Target, glycerol dehydrogenase from Lactobacillaceae: MVDYNLLLSTPHNFFVAGIGDTLAKWYEMDGITRDKVDQLKAYGQLSRAAAKTIQKILFKDAEQALADLDAGRDTPAFEAVADTIIGLAGEVGGFGGIDGRAAGAHATHNGLSYLPETHAILHGSKVAYGILVQLAETGDDTEIRNLIPFYEKIGLPLNLEDLHVTDQVDEKIKQVAEFAAKPDETFILVDPTLTPAKVADAMTKVEQVTSEPAA

Starting nanobody: QVQLQESGGGLVQAGGSLTLSCAVSGLTSRNYVVGWFRQAPGKEREFVAAILGRAGSTYYTDSVKGRFTISRDNAKNTVFLQMNSLKPEDTAVYYCAAIPAVYLGNRYDPNSYPYWGQGTQVTVSS

A model of the two together, with the target as the first chain:
Amino acid sequence: MVDYNLLLSTPHNFFVAGIGDTLAKWYEMDGITRDKVDQLKAYGQLSRAAAKTIQKILFKDAEQALADLDAGRDTPAFEAVADTIIGLAGEVGGFGGIDGRAAGAHATHNGLSYLPETHAILHGSKVAYGILVQLAETGDDTEIRNLIPFYEKIGLPLNLEDLHVTDQVDEKIKQVAEFAAKPDETFILVDPTLTPAKVADAMTKVEQVTSEPAA
Amino acid sequence: QVQLQESGGGLVQAGGSLTLSCAVSGLTSRNYVVGWFRQAPGKEREFVAAILGRAGSTYYTDSVKGRFTISRDNAKNTVFLQMNSLKPEDTAVYYCAAIPAVYLGNRYDPNSYPYWGQGTQVTVSS
Repeated sequence: MVDYNLLLSTPHNFFVAGIGDTLAKWYEMDGITRDKVDQLKAYGQLSRAAAKTIQKILFKDAEQALADLDAGRDTPAFEAVADTIIGLAGEVGGFGGIDGRAAGAHATHNGLSYLPETHAILHGSKVAYGILVQLAETGDDTEIRNLIPFYEKIGLPLNLEDLHVTDQVDEKIKQVAEFAAKPDETFILVDPTLTPAKVADAMTKVEQVTSEPAA
Repeated sequence: QVQLQESGGGLVQAGGSLTLSCAVSGLTSRNYVVGWFRQAPGKEREFVAAILGRAGSTYYTDSVKGRFTISRDNAKNTVFLQMNSLKPEDTAVYYCAAIPAVYLGNRYDPNSYPYWGQGTQVTVSS
């Protein structure tokens, strides 16, 4: 069981990164499984349901949970988000097997980790940026736009500038895309025809979509 | 070099209005949060209002809700605080503060902000 009093000592930015990493469970699971939902066995169905539950809880409670963390208050919203990060994320992996482990968000994180300027950005925050790249690669631009207000409210990175990538941006996009599209990375589970060019185009699309004026 | 410059302070009668501006320059992130804080004589610096990111979510301390409006002109990197129905209790030095959004901790805590303006005096006479 979760010790909520201990978790109230979590630094704010670590809790934000935990939210980002955990949110990826839904988007990565959905990216892998959306076209085969009727083929999932019982544990796969539970894994996908748990991943969807993660998204719902985080969208509902993440902002309040961060405010409660900052105030040192153990509240239902804080406990719901803490349980989601600590418990539900593991259930997605445990029930989902390869479908519940990683995909484009984590593959993009791995490519970013070779850029020294991103080393100050926590793992889960880089994964959260990678969610946007996966969504762009699959043509889910509307969902990227839906995520922008959420990322801003809780402090997740929306673009390469937020990741400290400001010099030689086109070259660094190509470098990240080459790593993320490797055959032994997991992004290909979402799109078996993935190429480095597709990932680079997706990263460029994220820059374009997140530069649009707010609606 | 990050610089924040407040303007628009002055003397105003109770019930009056002022608009404060905060011009932000030198911040490499385009996705940044601006907070307004104020400090009355003999008191600690206190949160007034904040505006987040490009989506523009806004937050206010209870004593100014309905009277103050924070807004942002993203094209000019300028944040405004429209202060209406001013009271003598609003008399303070007003400071703007900024931080890239991904580094913001507690938005209400002045210690969460690394970049500050020099302040502008607002005096509300009765």

The starting nanobody sits on a patch of target helices and loops that is rich in acidic residues. Its CDR1 reaches the target's E161 and D162, CDR2 lies against E152, K153 and E63, and CDR3 meets P157, H164, E63 and D70. Numbering runs sequentially along each chain rather than by an antibody scheme, and every change is to the nanobody. All structures and effects on binding described here are computer predictions, not measurements.

## Round 1: R30K and L104N

R30 in CDR1 hydrogen-bonds through its backbone to target E161, while L104 in CDR3 grazes target H12. With lysine and asparagine in their places, the design ranks worse than the start, which remains the baseline. No reliable binding mode emerges, so neither change can be singled out.

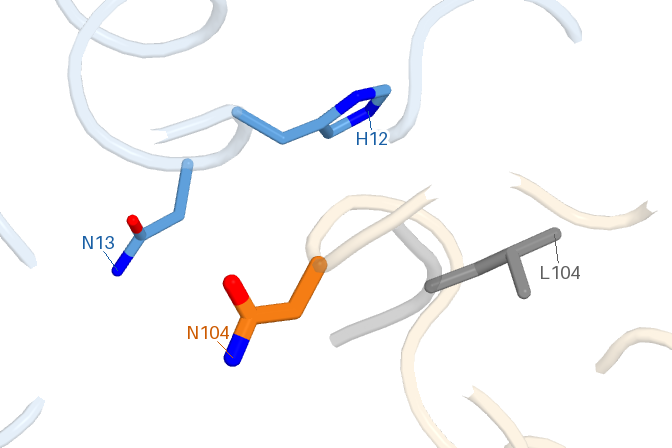
L104N is overlaid on the earlier pose near target H12 and N13, with the old side chain gray, the new one orange and target residues blue. Each close-up shows one of several predicted models, with close polar atoms joined by dashes; only those that persist from model to model count as bonds in the text.

## Round 2: R30T

The same arginine, with its backbone bond to target E161, now becomes threonine on its own. The variant is inferior by the score, and its placement is uncertain. Threonine could in principle make the same backbone bond, so that contact does not explain the loss.

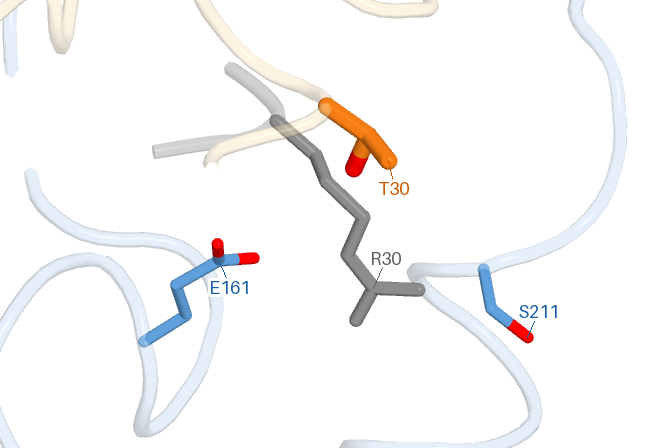
R30T is shown with target E161 and S211.

## Round 3: R54Q and N106R

R54 in CDR2 bonds through its backbone to target E152, rests on T210 and hydrogen-bonds to the backbone of T210 and E212. N106 in CDR3 lies against target D70. Changing both ranks worse and leaves the pose unresolved. Glutamine lacks arginine's reach and charge, which may matter on this acidic surface, but N106R could equally be responsible.

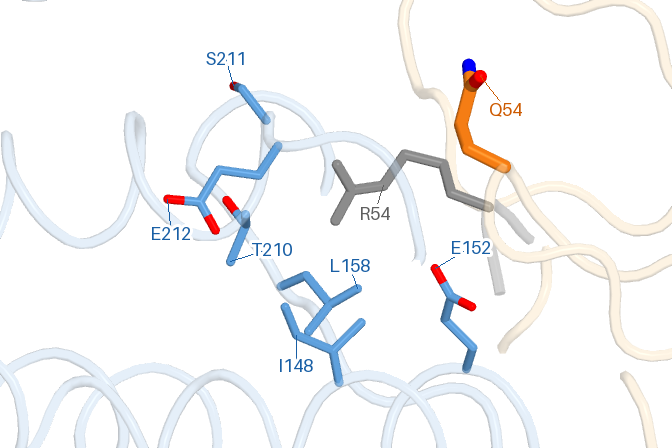
R54Q is overlaid on the earlier pose near target E152, T210 and E212.

## Round 4: V102I, Y103K and G105A

In CDR3, V102 rests against target P157 and D162, Y103 contacts and hydrogen-bonds to target H164, and G105 brushes target H12 and D70. The modelled interface deteriorates when all three change. With no dependable pose to inspect, the cause stays open.

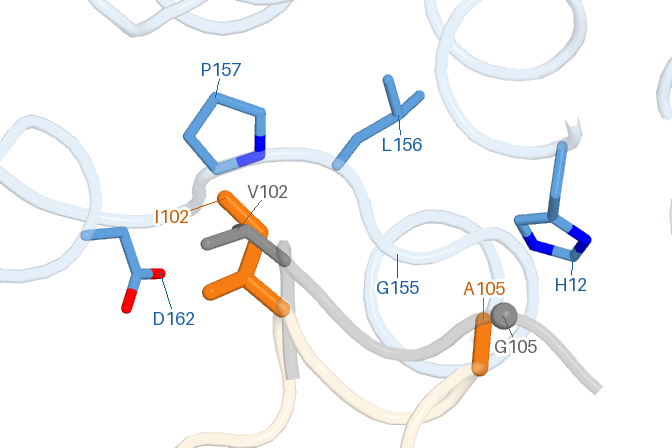
V102I and G105A are shown with target H12, P157 and D162.

## Round 5: R30Y, Y103D and Y108K

These changes replace R30, with its backbone bond to target E161, Y103, which sits on target H164, and Y108, a CDR3 residue with no lasting target contact. The design ranks better and becomes the baseline.

D103 keeps a hydrogen bond to target H164, while Y30 and K108 make no stable contact. The nanobody shifts: its N31 gains a bond to the backbone of target L156, and its Y59 loses one to target E63. The gain may come from this repositioning, and no single change can be credited.

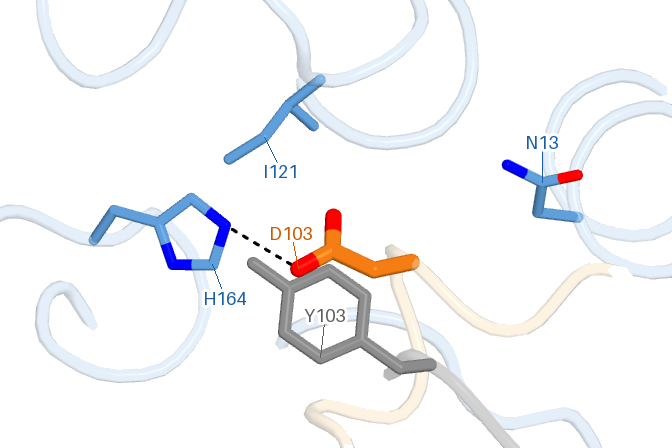
Y103D is shown with target N13, I121 and H164.

## Round 6: D103F

Phenylalanine replaces the aspartate that hydrogen-bonds to target H164. By the score this variant is inferior, and it finds no convincing pose. Tyrosine and aspartate can both hydrogen-bond to histidine and phenylalanine cannot, so a polar group probably helps here in this arrangement.

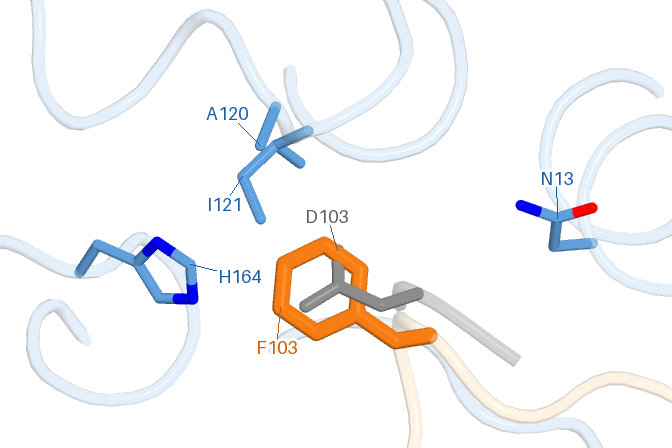
D103F is shown with target N13, I121 and H164.

## Round 7: R107L

R107 in CDR3 now lies against target D70 and forms a salt bridge with it. Substituting leucine improves the modelled interface, and the change is carried forward.

L107 only skims target D70, but the nanobody's N31 settles against target G155 and its S57 bonds to the backbone of target K153. An exposed salt bridge can be worth little once the cost of shedding water is paid, and the shorter side chain may let the other loops seat better.

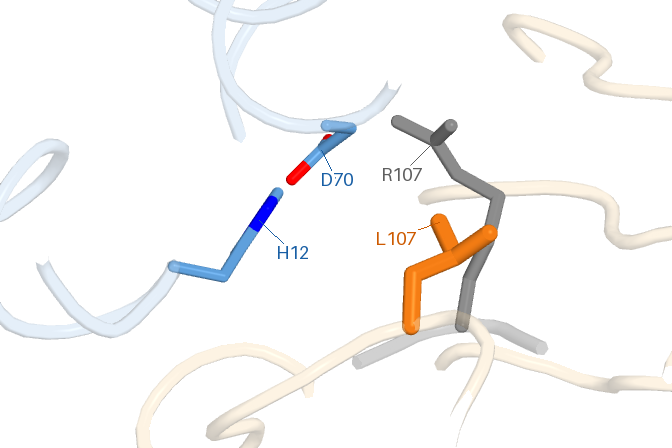
R107L is shown with target H12 and D70.

## Round 8: Y30R, L52I and K108Y

Two of these changes restore starting residues. Beforehand, Y30 has no persistent contact, L52 in CDR2 leans on target H12, and K108 lightly touches target D70 and A71. The combination is superior by the score and becomes the baseline.

R30 bonds to the backbone of target S211, I52 rests on target K153, and Y108 lies across target D70 and A71. The nanobody's S57 gains a bond to target E63, and its N106 one to the backbone of target D70, though D103 loses target H164. Broader coverage around target D70 is a plausible benefit, but the changes are not separated.

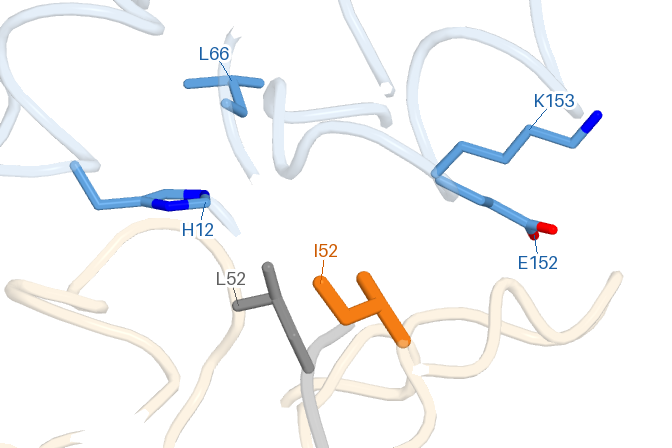
L52I is shown with target H12, L66, E152 and K153.

## Round 9: G53F

G53 in CDR2 makes only glancing contact with target E152. With phenylalanine there, the design ranks better, and the change is kept.

The ring itself has no lasting contact with the target. Instead, the nanobody's N31 bonds to the backbone of target E152, and its A55 rests against that residue. The effect is probably indirect, perhaps because replacing a flexible glycine steadies CDR2.

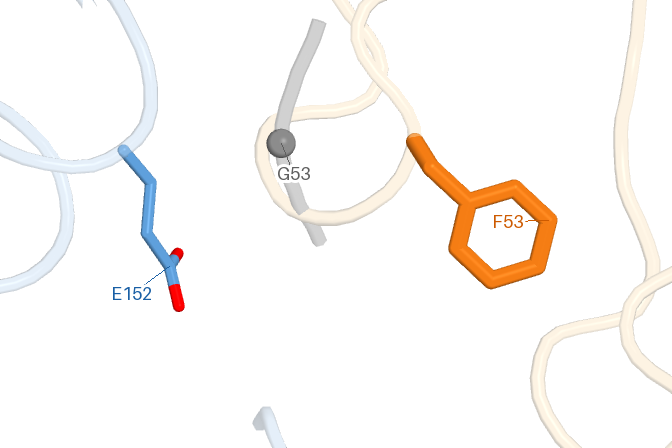
G53F is shown with target E152.

## Round 10: R30S, V102R and D103G

At this stage R30 bonds to the backbone of target T210, V102 sits on target P157, and D103 just reaches target N13. Replacing them makes the modelled interface deteriorate sharply, so the baseline stands.

S30 loses steady contact and G103 only brushes the surface. R102 reaches target H12, L66 and G155 and forms a salt bridge with D70. Meanwhile, the nanobody's L104 and G105 lose their backbone-to-backbone bonds with target N13 and H12. The new salt bridge seems a poor exchange for that pairing.

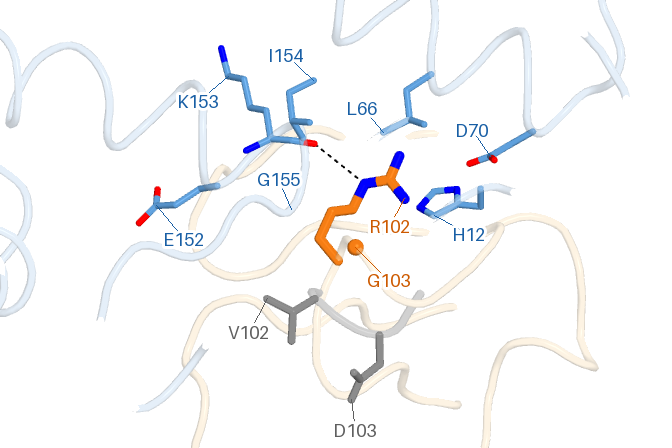
V102R and D103G are shown with the old binder overlaid on the new pose, near target H12, L66, D70 and G155.

## Round 11: L107V

L107 now rests on target D70 and bonds to it through its backbone. Valine ranks about the same, so leucine stays. V107 preserves both contacts, although the nanobody's Y59 loses its bond to target E63. The exact shape of a modest aliphatic side chain appears to matter little here.

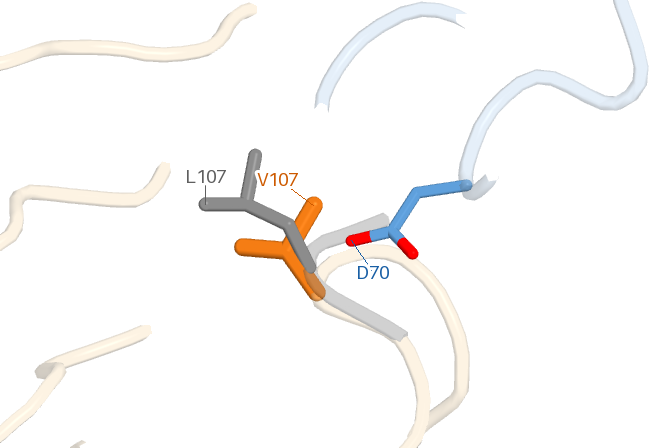
L107V is shown with target D70.

## Round 12: L107P

Proline is tried at the same position, where leucine has side-chain and backbone contacts with target D70. The result is far inferior by the score.

P107 lies against target H12 and D70, but the backbone bond is gone. The pose shifts, and the nanobody's R54 trades its salt bridge with target E152 for one with D162. Proline has no amide hydrogen to donate and constrains the loop, which likely explains why it fares so differently from valine.

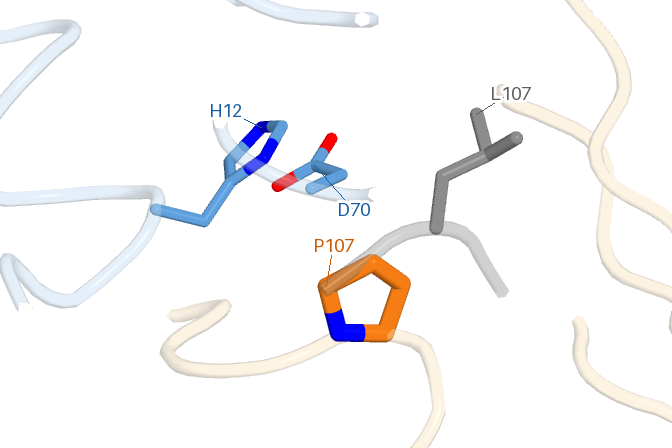
L107P is shown with target H12 and D70.

## Round 13: A55S and L104T

A55 in CDR2 sits against target E152 and K153, while L104 covers target H12 and pairs with the backbone of N13. Together the changes rank far worse.

S55 keeps only target K153, and T104 still bonds to target N13 but no longer covers H12. The nanobody moves, losing its R30 bond to target T210 and its N31 bond to target E152. Threonine may be too short and polar to replace leucine against the histidine ring, though it is not tested alone.

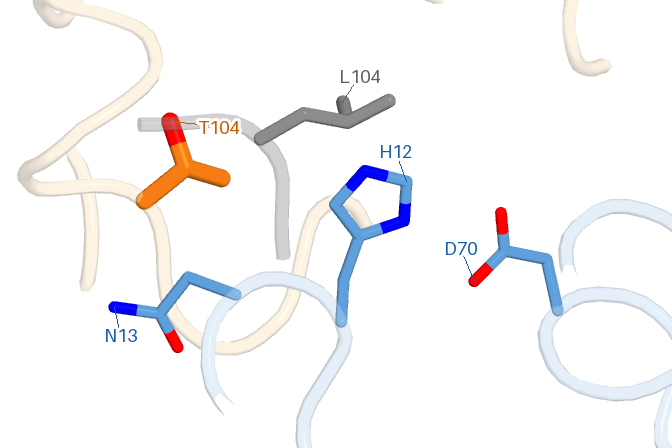
L104T is shown with target H12, N13 and D70.

## Round 14: S57E, G105S and L107F

S57 in CDR2 hydrogen-bonds to target E63, G105 pairs with the backbone of target H12, and L107 holds target D70. With all three replaced, the modelled interface deteriorates badly.

E57 puts a negative charge beside target E63, so repulsion is a likely contributor. S105 keeps its backbone pairing. F107 lies on target H12 and D70 without the backbone bond, and the nanobody's L104 loses contact with H12, suggesting that the ring crowds it out.

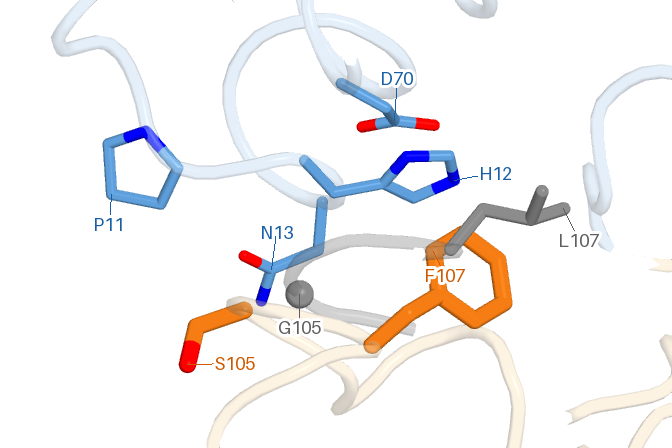
G105S and L107F are shown with target P11, H12, N13 and D70.

## Round 15: R30K, R54K and Y108N

R30 bonds to the backbone of target T210, R54 forms a salt bridge with target E152, and Y108 covers target D70 and A71. This variant ranks far worse and cannot be placed with confidence. Lysine keeps the charge but offers fewer hydrogen-bond donors than arginine, and asparagine covers less surface than tyrosine. Any of these differences could contribute.

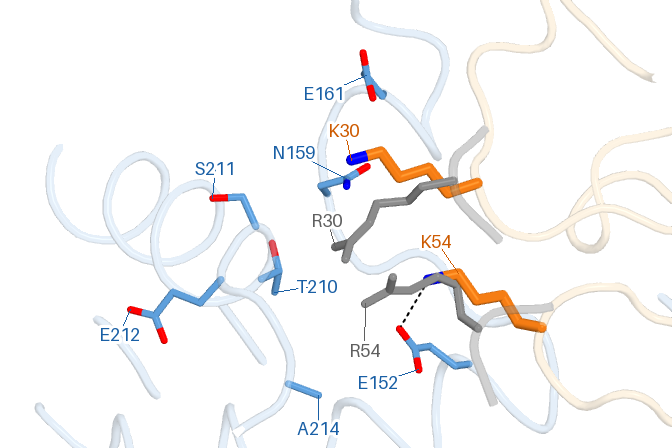
R54K and R30K are shown with target E152, E161, T210 and S211.

## Round 16: A55S and V102I

A55 contacts target E152 and K153, and V102 rests on target P157. Both changes have appeared before with other partners. Paired, they are superior by the score and form the new baseline.

S55 keeps both contacts, while I102 reaches target I121 and bonds through its backbone to target N13. The nanobody's N31 moves to target G155, R54 gains target L158 but loses its salt bridge with E152, and R30 releases target T210. The longer hydrophobic side chain at 102 may anchor CDR3 better, although the pair shares the credit. Rounds 4 and 13 evidently do not rule out either change.

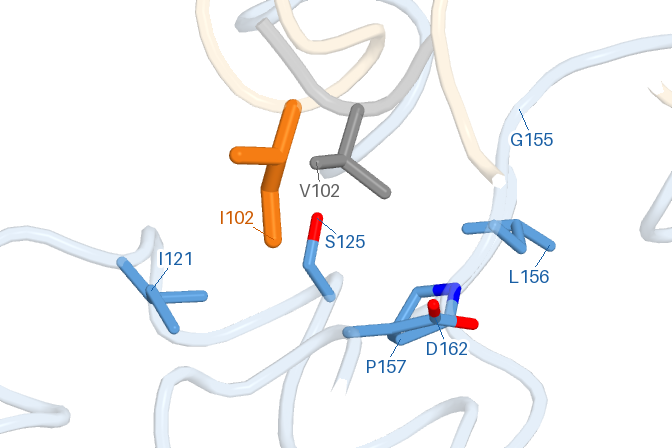
V102I is shown with target I121, G155, P157 and D162.

## Round 17: S57W, A101S and G105N

S57 bonds to target E63, A101 in CDR3 sits against target G155, and G105 pairs with the backbone of target H12. The modelled interface deteriorates greatly, leaving no trustworthy pose. Each replacement enlarges a small residue at the interface, so crowding is plausible but unconfirmed.

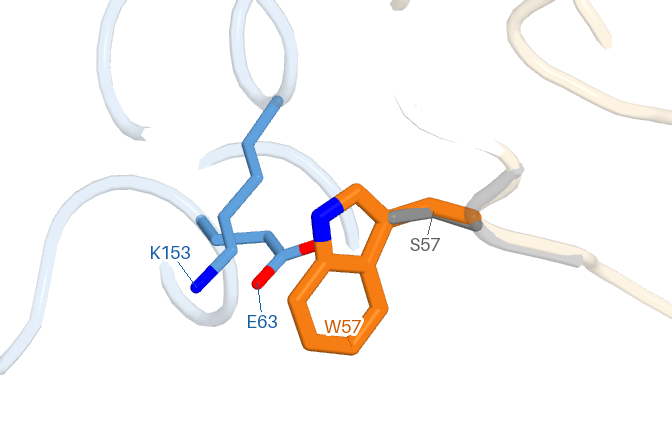
S57W is overlaid on the earlier pose near target E63 and K153.

## The resulting design

The best design comes from round 16. It carries L52I, G53F, A55S, V102I, Y103D and R107L, ranks far better than the start, and has a confidently predicted interface.

Final nanobody: QVQLQESGGGLVQAGGSLTLSCAVSGLTSRNYVVGWFRQAPGKEREFVAAIIFRSGSTYYTDSVKGRFTISRDNAKNTVFLQMNSLKPEDTAVYYCAAIPAIDLGNLYDPNSYPYWGQGTQVTVSS

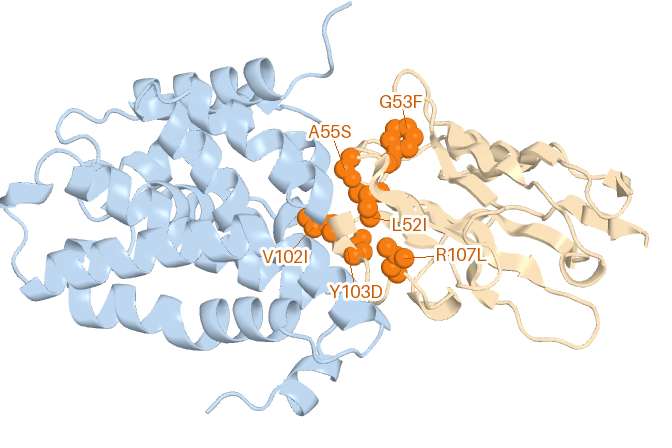
The whole final complex is shown with the target pale blue, the binder pale orange and side chains that differ from the start as orange spheres.

## What this target wants

The predictions favor a CDR3 held by backbone hydrogen bonds: nanobody I102 and L104 to target N13, G105 to target H12, and L107 to target D70. Around these bonds, they favor alanine at 101 against target G155, and aliphatic side chains at 102 and 104 against target I121 and H12. Leucine or valine suits 107, while N106 and Y108 cover the surface around target D70 and A71.

On the other loops, the favored residues are mostly polar. Nanobody S29 and R54 engage target D162, N31 bonds to the backbone of target G155, S55 fits against target E152 and K153, and S57 bonds to target E63. Phenylalanine at 53 appears to help indirectly.

The predictions argue against proline at 107 and, in the earlier poses where they are tested, threonine at 30 and phenylalanine at 103. On weaker evidence from combined changes, they also disfavor acidic or bulky residues at 57, polar replacements at 104, anything larger than glycine at 105, and loss of the arginine at 54. Although the site is acidic, the predictions favor preserving the CDR3 backbone pairing and close fit over adding salt bridges to target D70.